Biochemist: Our target is bacterial bS16, a protein of the small ribosomal subunit.

Its sequence is: MSVRIRLSRLGRKKSPVYRIVVADSRCPRDGRFLDIVGAYSPRDNDQVTFKTEKLESWLQKGAMPTDTVARLIRKAKP

The starting minibinder, 76 residues long, is: ETVREALERNGFRVLRLEEGEYNILAEVEYKGRIYRARLFRLYEDLLVGYAVPAEQAGLNPSERKDPLPKRIPIAQ

In silico complex, binder last:
């Protein structure tokens, strides 16, 4: 079993908004997820927010962010 | 403070260290045991992840024992 932290697309075609979710890597990208750890709004000044305690807890359990999420994690502010 | 220095300040003897763009892979000794660690950079100044005993690095997560969750601030 492999746990990933990835973007889950929401919003309309012209104004994409994402949730940052924890999911089993075997699940489809638009399927069920285990937890929500943040939000990303590229069209709103590239804003990203994380639920910091949840994010850290999942990382400490071995969850693997995608490259895109890892970039967002590094740039975020608490 | 370097990643090596931060790890050593937290009680690790660093045997091997590979710093990627967004993650850090390390082999370390801690309290007499060898671990393999994967850490991610948060906010430029924090490493978060966990380490497993080196002999367990190839096992499924459910088979692993004695993992060490780690949260290691890096001084700016």
């Amino acid at each position: 079993m492999s746990v990933r932290i990835r973007l889950s697309r929401l919003g309309r075609k012209k104004s994409p908004v994402y949730r940052i979710v924890v999911a089993d890597s075997r699940c489809p990208r638009d399927g069920r997820f285990l937890d929500i750890v943040g939000a990303y709004s590229p069209r709103d000044n590239d804003q990203v927010t994380f639920k910091t305690e949840k994010l850290e807890s999942w990382l400490q359990k071995g969850a693997m962010p995608t490259d895109t999420v890892a970039r967002l994690i590094r740039k975020a502010k608490p | 403070e370097t990643v090596r220095e931060a790890l050593e300040r937290n009680g690790f003897r660093v045997l091997r260290l590979e710093e990627g763009e967004y993650n850090i892979l390390a082999e370390v000794e801690y309290k007499g045991r060898i671990y393999r660690a994967r850490l991610f950079r948060l906010y430029e100044d924090l490493l978060v992840g966990y380490a497993v005993p080196a002999e367990q690095a190839g096992l499924n997560p459910s088979e692993r024992k004695d993992p060490l969750p780690k949260r290691i601030p890096i001084a700016q």

Where do they meet?

Structural biologist: The binder's strands and loops cover two target helices and neighbouring loops. There the target offers hydrophobic L59, M64, P65 and I73, alongside charged E56 and R74. Every structure and outcome here comes from computation, with nothing measured at the bench.

Biochemist: The first round changes the binder by F40→M. What happens?

Structural biologist: F40, on strand 3, rests against the target's L59, M64 and P65. With methionine the modelled interaction gets weaker. No reliable pose emerges, but a flat ring probably covers this hydrophobic patch better than a flexible chain.

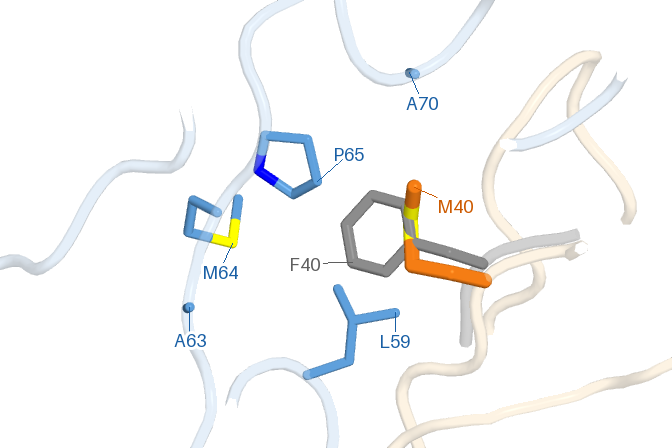
F40→M near target L59, M64 and P65, with the old side chain gray, the new one orange and target residues blue. Throughout, dashed lines are the polar contacts of just the one model drawn; the description keeps to bonds found in a majority of the models.

Biochemist: What about E44→W?

Structural biologist: This loop glutamate forms a salt bridge with target R74. The mutation is predicted to be deleterious. Its new contacts are uncertain, though tryptophan may be too bulky for the loop.

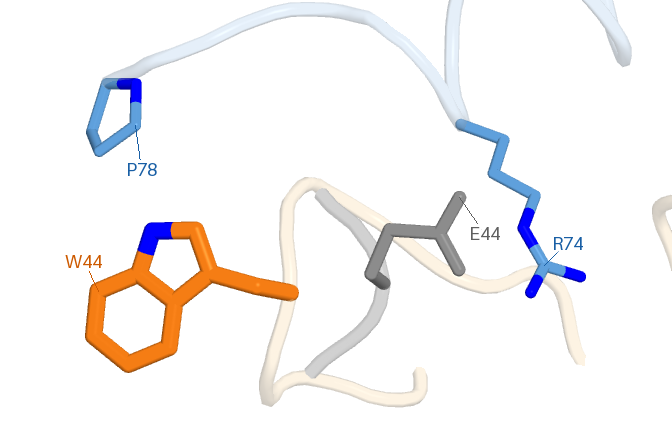
E44→W beside target R74 and P78.

Biochemist: And R41→K, which keeps the charge?

Structural biologist: R41, on strand 3, lies against target R74 although both are positive. The modelled interface deteriorates. Lysine cannot be placed with confidence; perhaps arginine's flat guanidinium group stacks against its counterpart in a way an amine cannot.

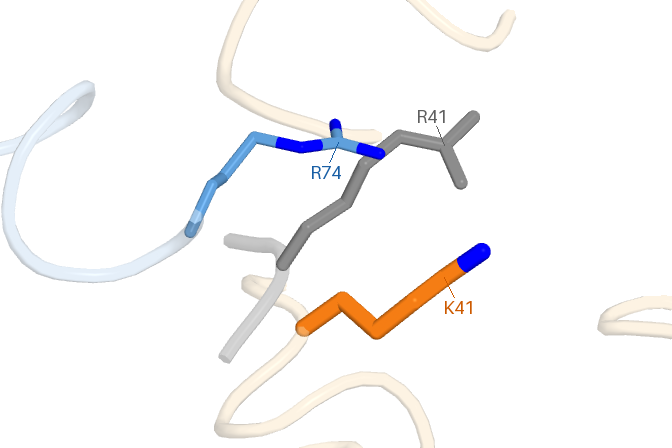
R41→K beside target R74.

Biochemist: How does the pair F40→W/Y43→F fare?

Structural biologist: F40 covers the hydrophobic patch. Loop residue Y43 hydrogen-bonds to the target's T52, touches its A76, K77 and P78, and makes backbone hydrogen bonds with its I73 and R74. The modelled interaction gets much weaker, leaving no dependable pose. The larger ring, the missing hydroxyl or both could be responsible.

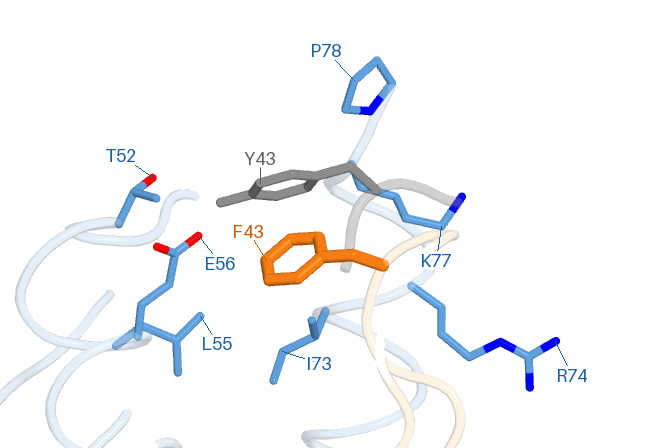
Y43→F with target T52, I73, R74 and P78.

Biochemist: Next is the binder's R71→W.

Structural biologist: That arginine reaches from strand 5 to form a salt bridge with target E56. Replacing it is predicted to be strongly deleterious. The arrangement becomes uncertain, plausibly because a bulky neutral ring cannot pair with the carboxylate.

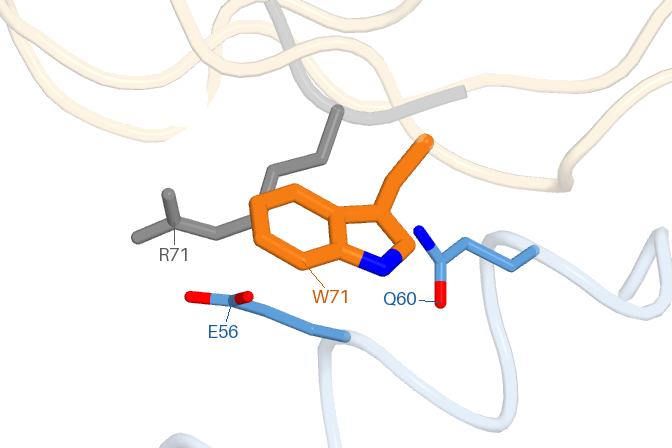
Binder R71→W, overlaid on the earlier pose, near target E56 and Q60.

Biochemist: What does Y43→F do alone?

Structural biologist: It removes the hydroxyl that bonds to target T52. The modelled interface deteriorates, so the starting design remains the current lead. Without a trustworthy pose, I can only suggest that a rigid ring fits less well without its polar tip. The earlier pair fares worse, implying that F40→W carries its own cost.

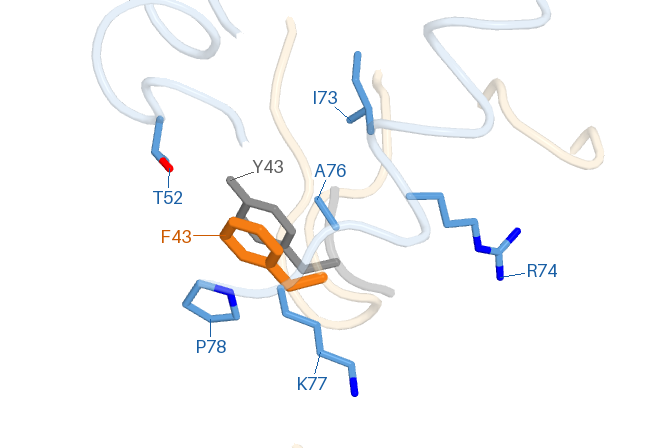
Y43→F among target T52, A76, K77 and P78.

Biochemist: And K70→M?

Structural biologist: K70, on strand 5, only grazes target Q60. The modelled interaction gets stronger, and this becomes the current lead. Methionine also just brushes Q60, while binder Y43 loses its backbone bond to target R74, and binder R71 keeps its salt bridge to target E56 but loses the packing. These contacts do not explain the gain.

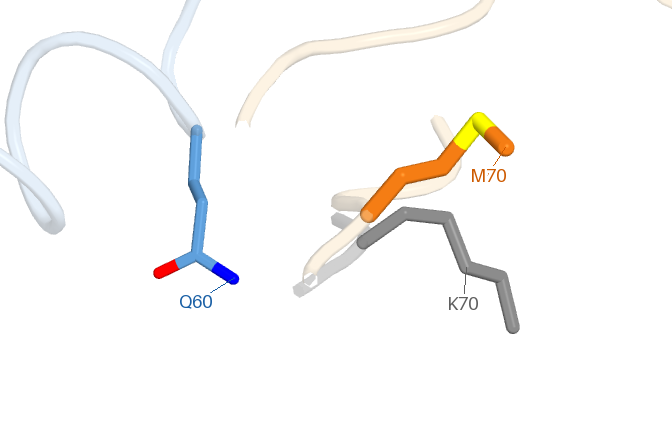
K70→M near target Q60.

Biochemist: With M70 carried forward, what about Y43→M?

Structural biologist: Y43 still bonds to target T52 and leans on the target's tail. The change is predicted to be neutral, so tyrosine stays. Methionine gives up T52 but touches target A76, K77 and P78, with backbone bonds to I73 and R74. The T52 bond thus looks dispensable, perhaps because a flexible chain settles in where phenylalanine cannot.

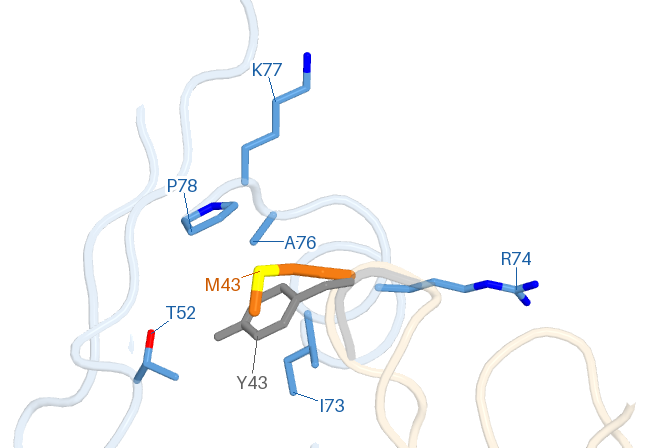
Y43→M among target T52, I73, R74 and A76 to P78.

Biochemist: This round combines L46→Q/R71→D.

Structural biologist: Binder L46, on strand 4, hardly reaches target E56, the salt-bridge partner of binder R71. The modelled interface deteriorates sharply, with no reliable placement. Aspartate would probably repel E56, although I cannot separate that from the glutamine's effect.

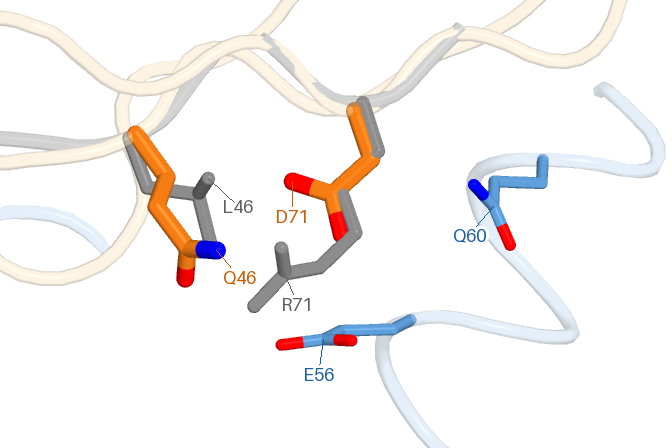
Binder L46→Q/R71→D near target E56 and Q60.

Biochemist: And E21→Q/R71→H?

Structural biologist: The binder's loop residue E21 has a backbone hydrogen bond to target R74, and its R71 pairs with target E56. Together the mutations are predicted to be highly deleterious. The new contacts are unclear and neither mutation is isolated, but a shorter, mostly neutral histidine would likely lose the salt bridge.

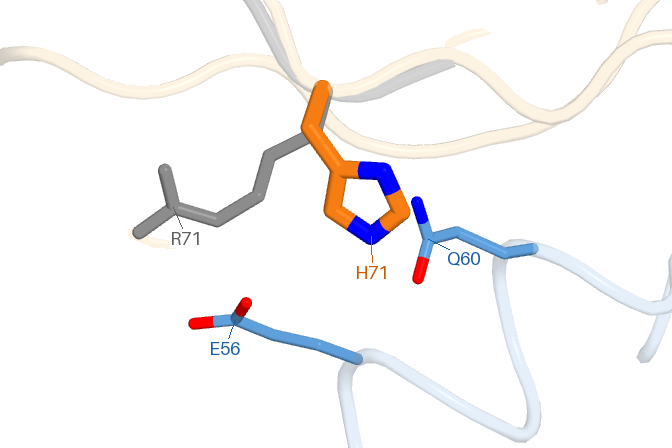
Binder R71→H, overlaid on the earlier pose, beside target E56 and Q60.

Biochemist: What happens with Y22→D?

Structural biologist: This loop tyrosine lies against A70 and R71 of the target. The modelled interaction gets far weaker, and no convincing pose remains. Aspartate might seem suited to a nearby arginine, but the ring's broad packing surface apparently matters more.

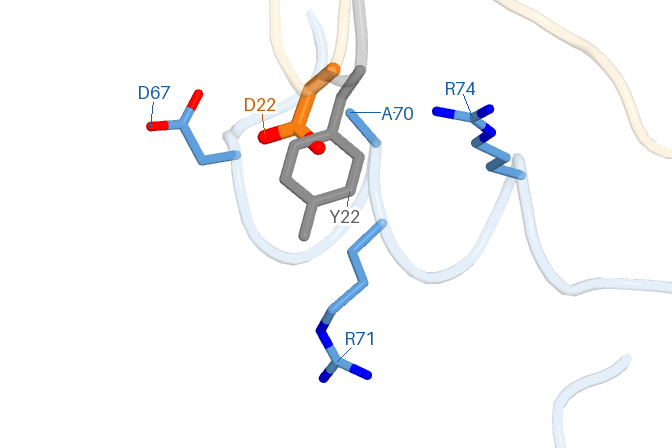
Y22→D, overlaid on the earlier pose, near target D67, A70, R71 and R74.

Biochemist: How about R38→N?

Structural biologist: R38, on strand 3, touches target M64. The modelled interface is about as good as before, and the current lead stands. Asparagine keeps that contact, and binder F40 regains one with M64, so arginine's length and charge seem unnecessary here.

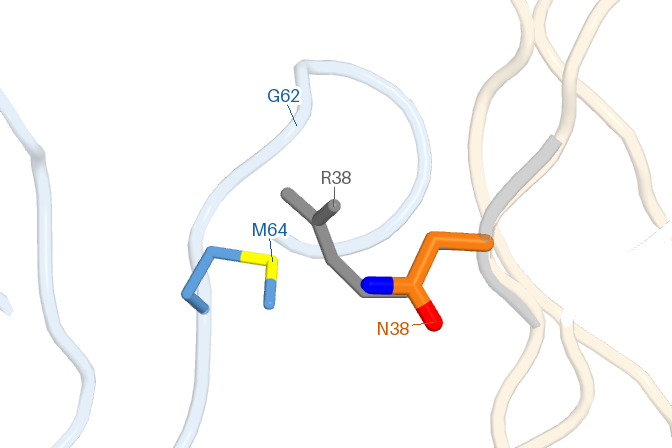
R38→N beside target G62 and M64.

Biochemist: Then comes F40→M/P69→E.

Structural biologist: In the current lead, F40 contacts target L59, P65 and A70, while P69, on strand 5, meets target Q60. The pair is predicted to be deleterious, with its geometry unresolved. F40→M alone behaves similarly, so losing the ring may suffice; the proline's contribution is unclear.

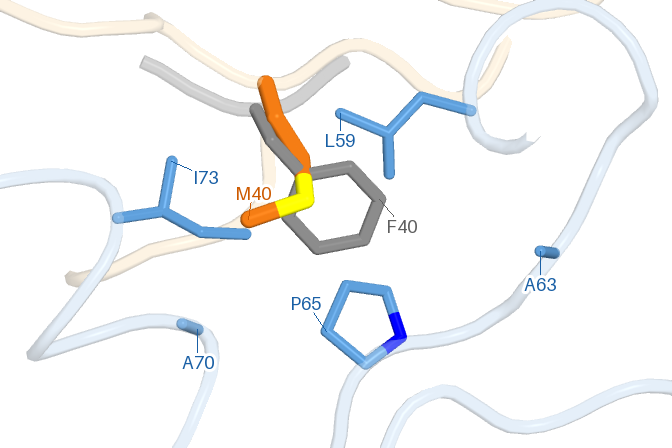
F40→M among target L59, P65, A70 and I73.

Biochemist: What does Y50→L do?

Structural biologist: Y50, on strand 4, spans target Q60, K61 and G62 at a helix end. With leucine the modelled interface improves, making this the current lead. It keeps Q60 and G62 and lets go of K61. A compact hydrophobic side chain may fit this corner better, though the contacts alone do not show why.

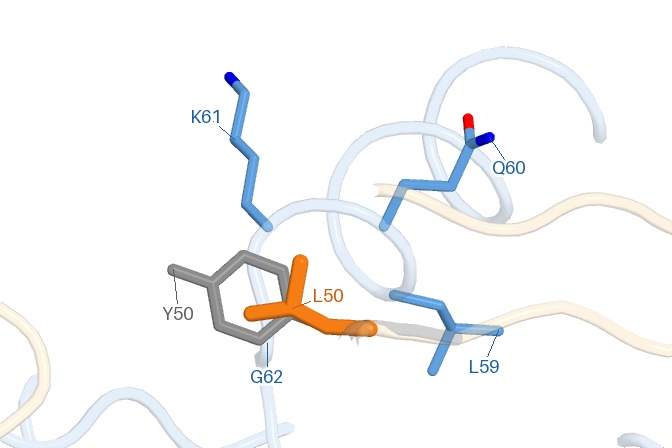
Y50→L near target Q60, K61 and G62.

Biochemist: On that background, V48→H?

Structural biologist: V48, also on strand 4, nestles against target E56, L59 and Q60. The modelled interaction gets much weaker. There is no firm pose to inspect, but a larger, polar ring probably crowds the helix.

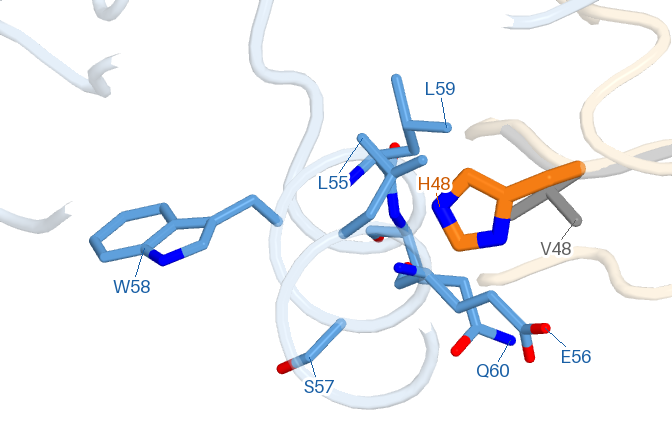
V48→H, overlaid on the earlier pose, against target E56, L59 and Q60.

Biochemist: And E44→G/M70→V?

Structural biologist: E44 has its salt bridge with target R74, and M70 skims target Q60. The pair is predicted to be beneficial, and both enter the current lead. G44 trades the salt bridge for a backbone-to-backbone hydrogen bond with R74, while V70 remains marginal. Binder L46 and R71 now pack against target E56, and binder L42 loses contact with target L55. Glycine may let the loop adjust, but either mutation could account for the gain.

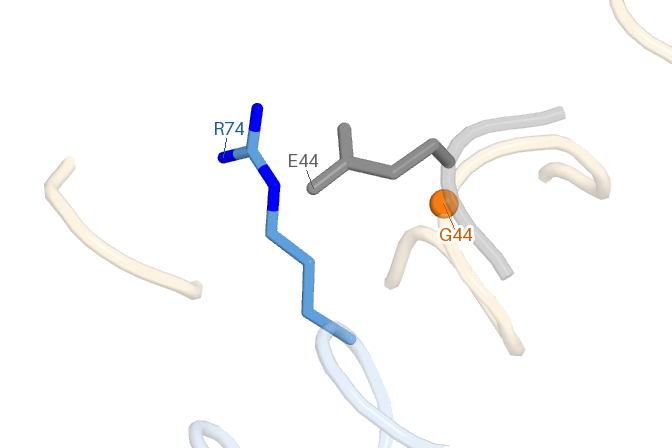
E44→G beside target R74.

Biochemist: What about R41→P?

Structural biologist: R41 still lies along target R74. The modelled interface deteriorates greatly, so arginine stays. Proline scarcely reaches target I73 and R74, and its neighbours shift. Binder L42 leaves target E56 for F50 and T52, binder Y43 swaps its bond to target T52 for the backbone of target F50, and binder F40 loses target A70. Proline probably distorts the strand as well as removing arginine's packing.

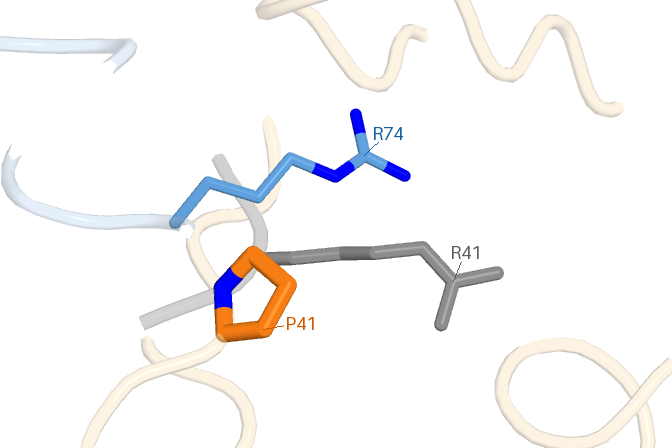
R41→P beside target R74.

Biochemist: Which design comes out best overall?

Structural biologist: The one carrying E44→G/Y50→L/K70→V relative to the start. Its modelled interaction is far stronger, and its interface is confidently predicted.

Its sequence is: ETVREALERNGFRVLRLEEGEYNILAEVEYKGRIYRARLFRLYGDLLVGLAVPAEQAGLNPSERKDPLPVRIPIAQ

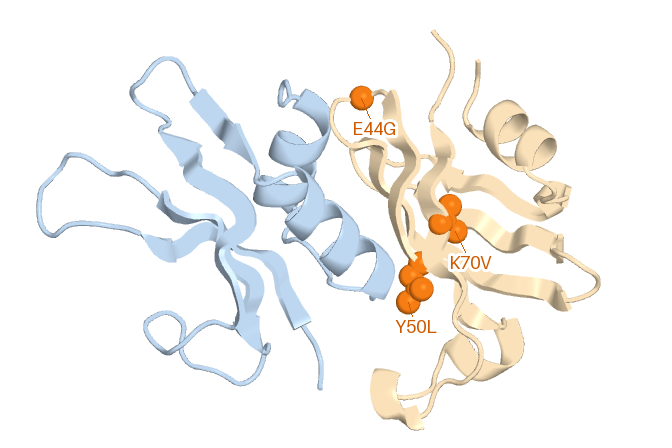
The final complex, with the target pale blue, the binder pale orange and side chains that differ from the start as orange spheres.

Biochemist: So what does this target want from a binder?

Structural biologist: The predictions favor a hydrophobic centre, with binder F40 over target L59, P65 and A70, and a small V48 against the helix. Around it they favor the binder's Y22 against target A70 and R71, its R41 along target R74, and its R71 paired with target E56. Binder L42 also sits in the interface, though it is never varied.

On the binder, position 43 takes tyrosine or methionine, 38 takes arginine or asparagine, and 50 prefers leucine to tyrosine. Glycine at 44 is favored in combination with valine at 70. The predictions argue against tryptophan at 44, histidine at 48, aspartate at 22, phenylalanine at 43, lysine or proline at 41, and giving up either the phenylalanine at 40 or the arginine at 71.